The target is peptide deformylase from an unclassified member of Candidatus Omnitrophota.

Target sequence: MALLKVLEYPNPILTKKASLVSKNELKSLRFVQDMIDTMYHEDGVGLAAPQVAISKRIIVVSPDAQRGKERIYINPEIVESSKEEEIAVEGCLSLPGISCEVRRAKKIKLRSWDLNGAELAEEFENFSARVVQHEIDHLNGILLIDRVDFNRRQALLGSYRRL

Starting minibinder: DKELEELIEEAKYALFEALDEKDKKKIKEALKRLKKLIREYLIRKGKDNPENFEEKDKIFKELEEKFVKKEYTPNAAFRASMFFYKLKDIIKK

Computed backbone of the complex, before any changes:
């Protein structure tokens, strides 16, 4: 078990679009277990590879916060989002001390690969859907502060920079 | 009641504010208020069966362990939202 360093804003890796994982890279994904261990150690419900300095389209999620029930998604893509949305407060390991309300789709359909490169299709709703959408934002270089209006963003960054 | 729902929402926002401030005294106070208000809400909605009370008590025990008793809560706001989703599920049953 090796814990990975969680990067914090304004690290530029967090604002980049992550690269797809190729079939050849699948046998080099041993760090995914380290991502899982890091997520649980930091008391998180999800973690995206860019947050640990790996600019690849890989996420791990544990919406129940139970070790052994975590899910791994490689090259995940939301292919359908419900019109119904909901608002809830989110936080981020890469923005310590920042939280804000974020609007997300209540239900999503996800296409991805498993660790062997086999295609997966899954549906998520409620909190699980929120977590998956949050982690996919990281793959696109989108942080919580990008999901609020300009004035709210500046207020959050103002108090954040004081840390 | 609208008044009870407003009090629950106020206590919920007080919890998030206390978590951002890392103020354990305010966190404990907000959790105590929420536990009382949710219990009353379940009674008024006719959802006060033993299973729902047991599930509610487990959720609040986890919240207290996570945010009051431990020194470190790195993703506290997101974890609090997780627990509010669980509470909402109890109310919908």

All structures and binding effects described here are predicted by computation, and none has been measured.

## Mutant 1

In the binder's fourth helix, phenylalanine 78 changes to tyrosine and tyrosine 85 to phenylalanine. Phe78 occupies a target pocket formed by Val45, Glu90, Gly91, Phe127, Arg130, Val131 and His134, while Tyr85 hydrogen-bonds to target Glu86 and Arg130. According to the structural model, the pair decreases binding, so the starting design remains the reference, the best design so far.

Tyr78 loses touch with target Arg130 and Val131. Phe85 keeps its packing but has no hydroxyl to form the two hydrogen bonds, a plausible cost, although either mutation could contribute.

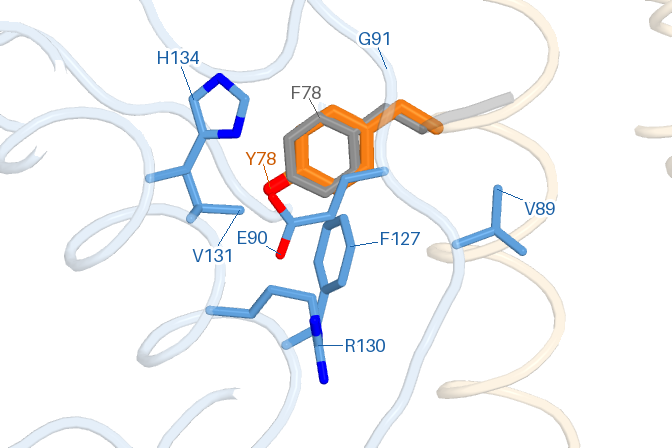
Phenylalanine 78 to tyrosine, with the old side chain gray, the new one orange, and target residues including Phe127, Arg130 and His134 blue. Here and below, any dashes link polar atoms that lie close in one sampled model; some don't hold up in repeat predictions, and the text doesn't count them.

## Mutant 2

Proline 74 changes to serine and tyrosine 85 to asparagine. Pro74, in a binder loop, rests against target Glu42 and Asp43, and Tyr85 covers target Ala88, Asn126 and Phe127. When assessed, this binder is predicted to fall far short of the reference.

No reliable bound structure emerges. Losing both a rigid loop residue and a large aromatic contact may be responsible.

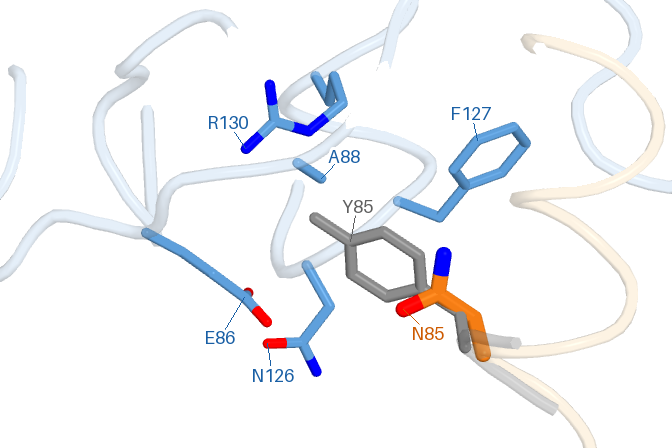
Tyrosine 85 to asparagine, with target Glu86, Phe127 and Arg130.

## Mutant 3

Phenylalanine 16 changes to tyrosine and serine 81 to threonine. Both meet target Val89: Phe16 leans on it from the first helix, and Ser81 hydrogen-bonds to its backbone from the fourth. Introduced together, the mutations improve predicted affinity, and this mutant becomes the reference.

Both contacts survive, though binder Asp20 loses its hydrogen bond to target Ser99. Thr81 also reaches target Phe127, suggesting that its extra methyl group adds useful nonpolar contact.

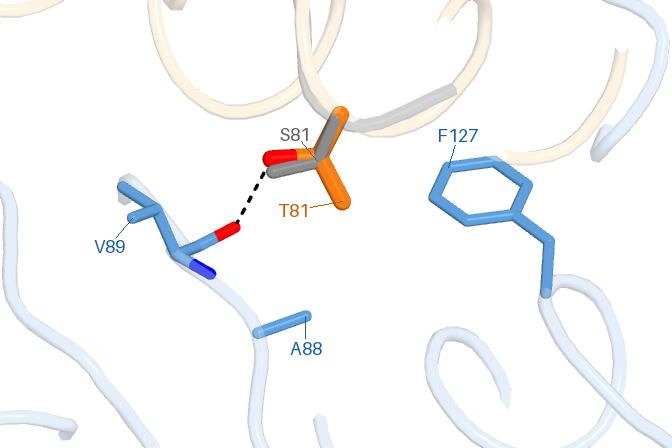
Serine 81 to threonine, with target Ala88, Val89 and Phe127.

## Mutant 4

Asparagine 75 changes to arginine and tyrosine 85 to histidine. The loop residue Asn75 bonds to the backbone of target Cys92 and touches Leu93, while Tyr85 links target Glu86 and Arg130. The variant is predicted to engage the target far less strongly than the reference does.

Arg75 gains a salt bridge to target Glu135 and a hydrogen bond to the Gly46 backbone, but His85 touches only target Phe127. The smaller ring may give up more than the arginine supplies.

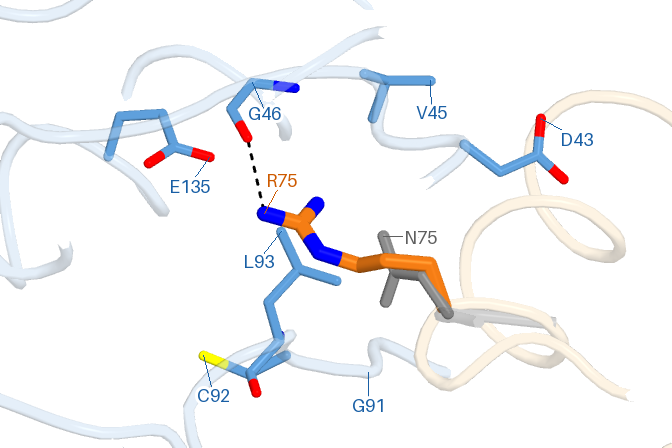
Asparagine 75 to arginine, with target Gly46, Cys92, Leu93 and Glu135.

## Mutant 5

Tyrosine 16 returns to phenylalanine, and alanine 77 changes to proline. Tyr16 lies against target Val89, whereas Ala77 only grazes target Val89 and Ser99. The prediction is that this is probably a neutral change, and the reference stands.

Phe16 keeps its partner, and target Ser99 now contacts binder Pro77 and Asp20. Proline is probably tolerated because it sits early in the fourth helix. The hydroxyl of Tyr16 looks dispensable, unless the proline compensates for it.

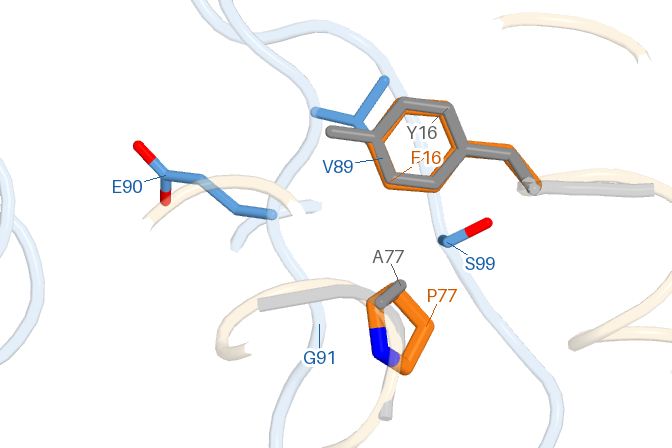
Alanine 77 to proline and tyrosine 16 to phenylalanine, with target Val89 and Ser99.

## Mutant 6

Phenylalanine 78 changes to tyrosine in the pocket, and lysine 88, which forms a salt bridge with target Glu86, changes to glutamine. The computed verdict is essentially unchanged binding, and neither mutation is kept.

Tyr78 retains every pocket contact except target Arg130, and Gln88 finds no lasting partner. The salt bridge therefore seems to contribute little. Tolerance of Tyr78 here also points toward Phe85 as the liability in the first mutant.

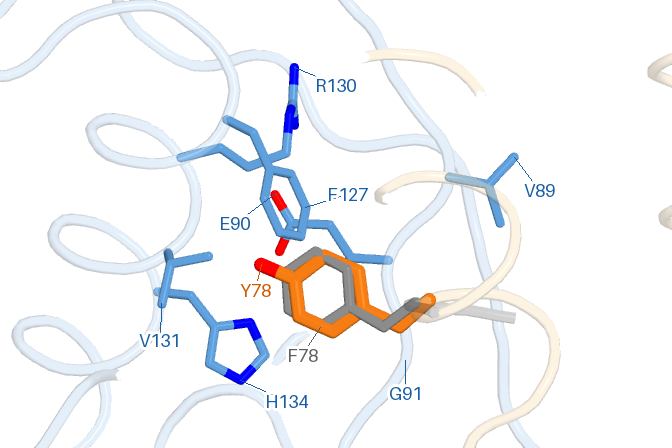
Phenylalanine 78 to tyrosine, with target Glu90, Phe127 and His134.

## Mutant 7

Proline 74, beside target Glu42 and Asp43, changes to isoleucine, and phenylalanine 78 in the pocket changes to tryptophan. In the structural model, the pair weakens binding relative to the reference.

Ile74 merely brushes target Leu93, and binder Arg79 loses its hydrogen bond to the backbone of target Asp43. Trp78 adds contact with target Val131 and a bond to the Gly91 backbone. A disturbed loop or a crowded pocket may outweigh these additions.

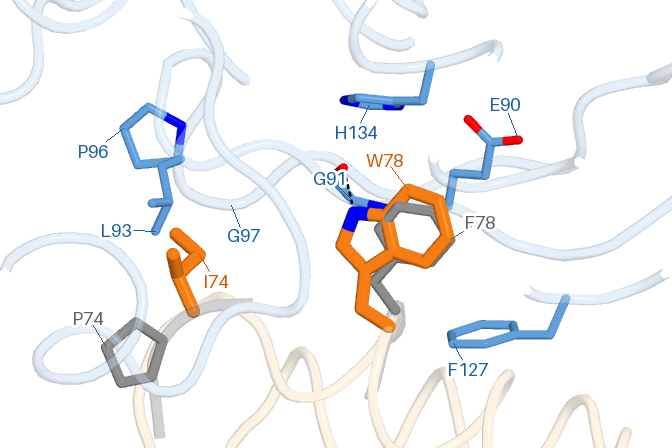
Phenylalanine 78 to tryptophan and proline 74 to isoleucine, with target Gly91, Leu93 and Phe127.

## Mutant 8

Leucine 31 changes to isoleucine in the second helix, and glutamate 71 to proline in the loop before the fourth. Neither original residue touches the target consistently. On assessment, the binder is predicted to outperform the reference, and both mutations are carried forward.

The new residues also stay off the interface, but contacts shift around target Asp43. Binder Thr73 and Asn75 gain hydrogen bonds to it, and Arg79 trades its backbone bond for packing. Proline may stiffen the loop in a favorable shape, although a contribution from Ile31 cannot be excluded.

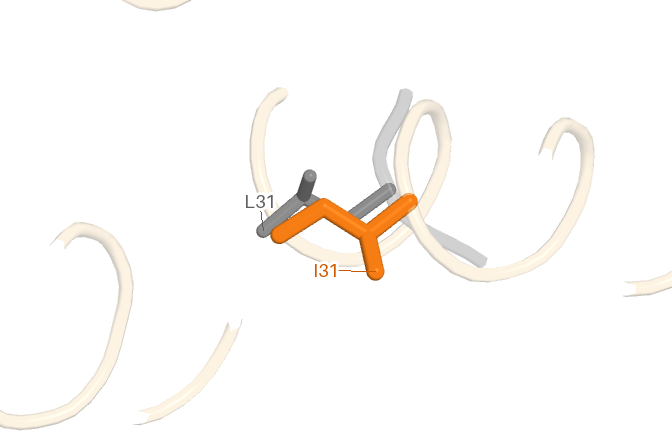
Leucine 31 to isoleucine, with no target residue near enough to be drawn.

## Mutant 9

Aspartate 20 changes to tryptophan and threonine 81 to tyrosine. Asp20, in the first helix, scarcely reaches target Gly97, while Thr81 bonds to the backbone of target Val89 and touches Phe127. Placed in the binder, these mutations severely compromise predicted affinity.

The binder can no longer be positioned with confidence. Tyrosine may be too long for the space that serine and threonine fit, or the bulky tryptophan may interfere.

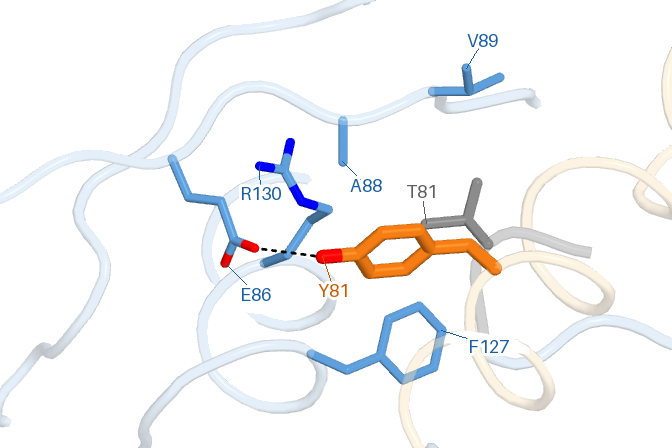
Threonine 81 to tyrosine, with target Ala88, Val89 and Phe127.

## Mutant 10

Asparagine 49, a loop residue without a stable target contact, changes to threonine, and phenylalanine 78 in the pocket changes to tyrosine. The variant is expected to engage the target about as strongly as the reference, which is retained.

Tyr78 holds target Val45, Glu90, Gly91 and Phe127 but releases Arg130 and His134. Binder Lys66 also stops packing against target Asp43. The remaining aromatic contacts apparently suffice.

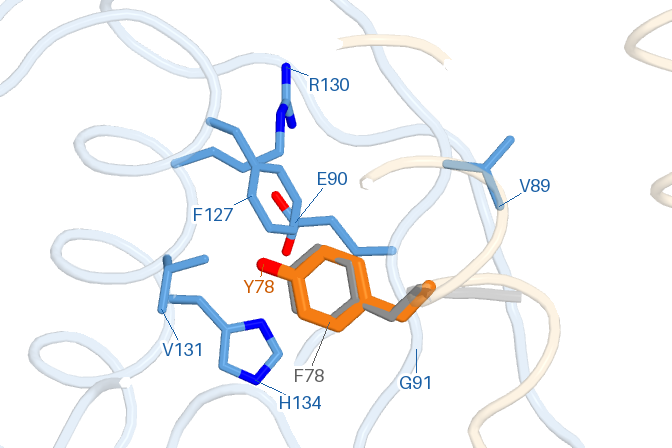
Phenylalanine 78 to tyrosine, with target Gly91, Phe127 and Arg130.

## Mutant 11

Leucine 42, off the interface in the second helix, changes to isoleucine, and the pocket residue phenylalanine 78 to tyrosine. By prediction, this is probably a neutral change, and it is not adopted.

Ile42 makes no lasting target contact, and Tyr78 sits as in the preceding mutant. Exchanging similar hydrophobic side chains presumably preserves the helix.

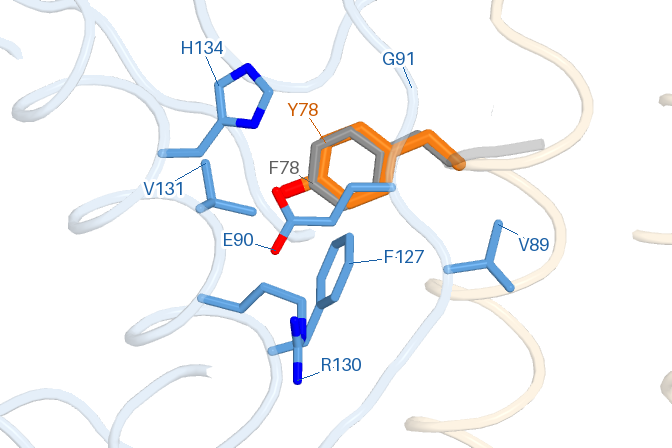
Phenylalanine 78 to tyrosine, with target Glu90, Gly91 and Phe127.

## Mutant 12

Glutamate 29 changes to alanine and phenylalanine 78 to tyrosine. Phe78 fills the pocket, whereas Glu29, in the second helix, has no regular target partner. The predicted verdict is roughly unchanged binding, leaving the reference in place.

Tyr78 again makes its reduced set of contacts, and binder Tyr85 loses packing against target Arg130. Its hydrogen bonds persist and may matter more.

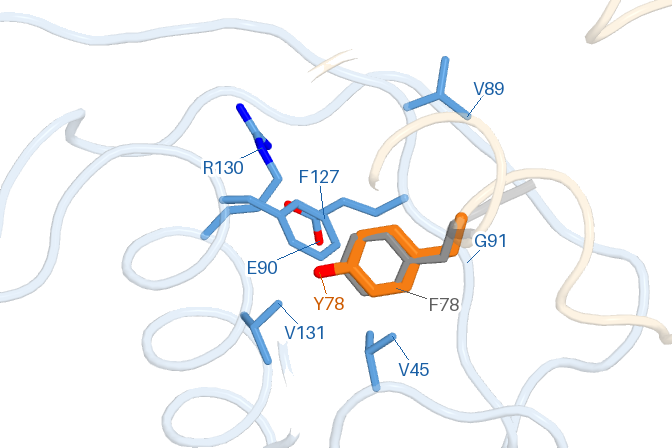
Phenylalanine 78 to tyrosine, with target Val45, Phe127 and Arg130.

## Mutant 13

Tyrosine 16 changes to asparagine and phenylalanine 78 to serine. The original rings lie on target Val89 and in the pocket, respectively. According to the structural model, the pair greatly decreases binding.

Asn16 hardly reaches target Val89, and Ser78 offers only a hydrogen bond to the backbone of target Gly91. Binder Tyr13, Pro74 and Arg79 lose contacts too. Small polar groups probably cannot replace the nonpolar surface that the rings bury, though each site's share is unknown.

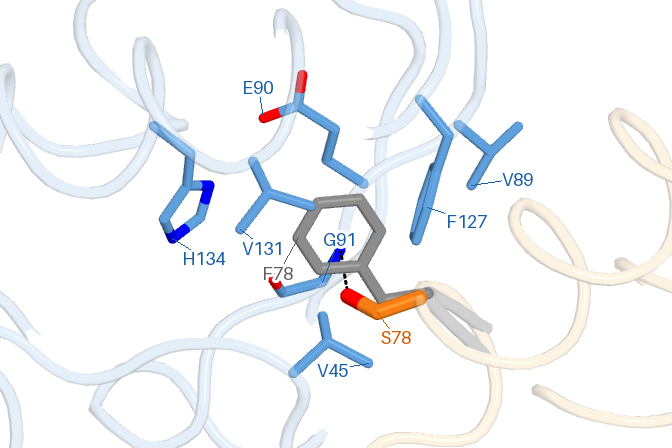
Phenylalanine 78 to serine, with target Val45, Gly91 and Phe127.

## Mutant 14

Glutamate 6, clear of the target in the first helix, changes to arginine, and phenylalanine 78 in the pocket to tyrosine. Once assessed, the binder is predicted to perform much like the reference and does not replace it.

Tyr78 behaves as before. Arg6 acquires no target partner, which probably explains why the charge reversal is tolerated.

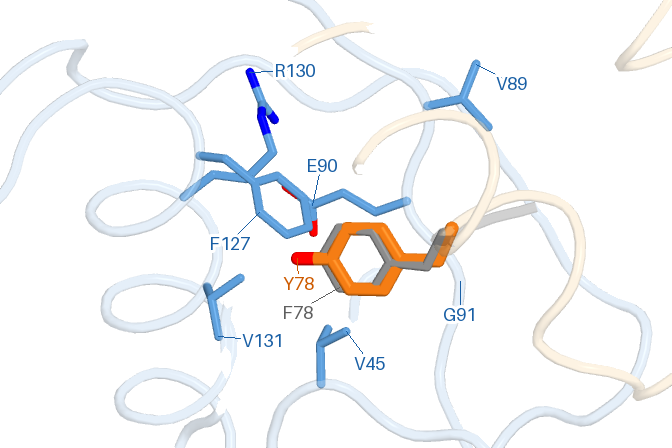
Phenylalanine 78 to tyrosine, with target Val45, Glu90 and Phe127.

## Mutant 15

Phenylalanine 53, off the interface in the third helix, changes to methionine, and the pocket's occupant, phenylalanine 78, to tyrosine. Introduced into the binder, the pair roughly conserves predicted affinity and is not kept.

Met53 forms no persistent target contact, and Tyr78 remains in the pocket. Methionine is presumably hydrophobic enough to maintain the fold.

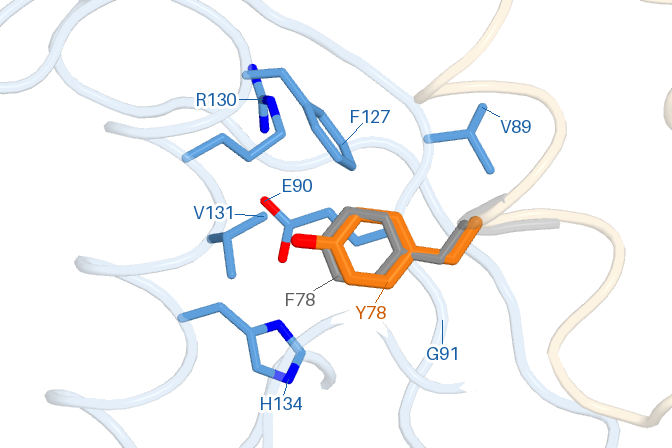
Phenylalanine 78 to tyrosine, with target Phe127, Val131 and His134.

## Mutant 16

Phenylalanine 78 changes to tyrosine in the pocket, and methionine 82, which touches target Ala65 and Phe127 one helical turn away, to glutamine. The variant is modelled to engage the target about as strongly as the reference, which stays.

Gln82 keeps the contact with target Phe127 and hydrogen-bonds to the backbone of Pro63 and Asp64. These bonds may offset packing lost here and at binder Lys66, Tyr78, Thr81 and Tyr85.

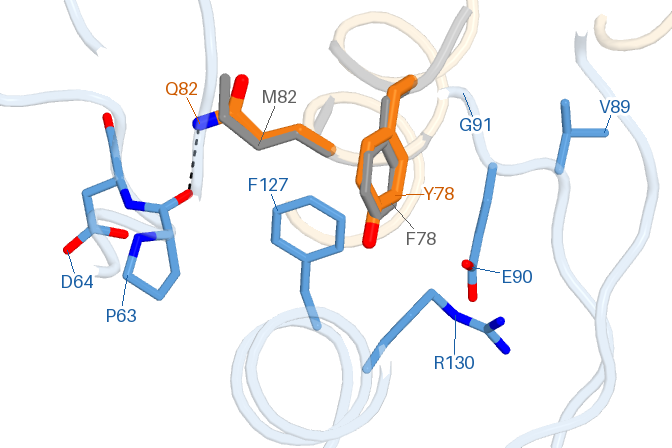
Phenylalanine 78 to tyrosine and methionine 82 to glutamine, with target Pro63, Asp64 and Phe127.

## What the predictions favor

The best design is mutant 8, predicted to bind far better than the start. It carries phenylalanine 16 to tyrosine, leucine 31 to isoleucine, glutamate 71 to proline and serine 81 to threonine.

Final sequence: DKELEELIEEAKYALYEALDEKDKKKIKEAIKRLKKLIREYLIRKGKDNPENFEEKDKIFKELEEKFVKKPYTPNAAFRATMFFYKLKDIIKK

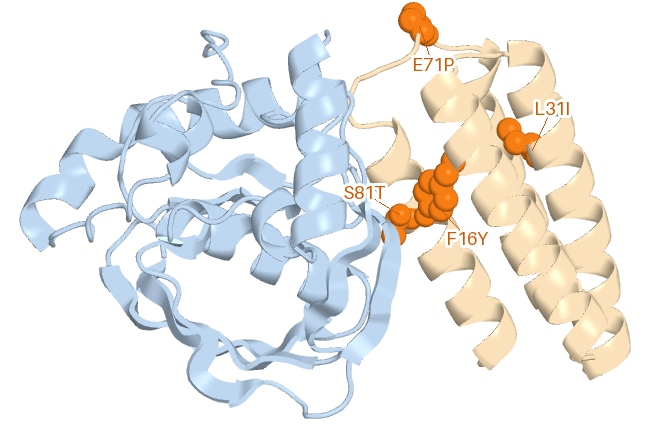
The whole final complex, with the target pale blue, the binder pale orange and side chains that differ from the start as orange spheres.

Because the mutations come in pairs, preferences at single positions are inferences. The predictions favor an interface carried by binder positions 78, 81 and 85. Position 78 suits phenylalanine or tyrosine, filling the pocket by target Val45 and Phe127. Position 81 suits a small hydroxyl-bearing residue, apparently threonine above serine, bonded to the backbone of target Val89. Position 85 suits tyrosine, whose ring packs while its hydroxyl links target Glu86 and Arg130. Every mutant that replaces it is predicted to bind less well.

In support, the predictions favor an aromatic residue at binder position 16 and a loop with prolines at 71 and 74 that presents polar groups to target Asp43. Binder positions 82 and 88 appear to accept glutamine. The changes to avoid are small polar residues in place of the interface rings, bulky residues at 20 and 81 together, and replacement of Pro74, including alongside tryptophan at 78.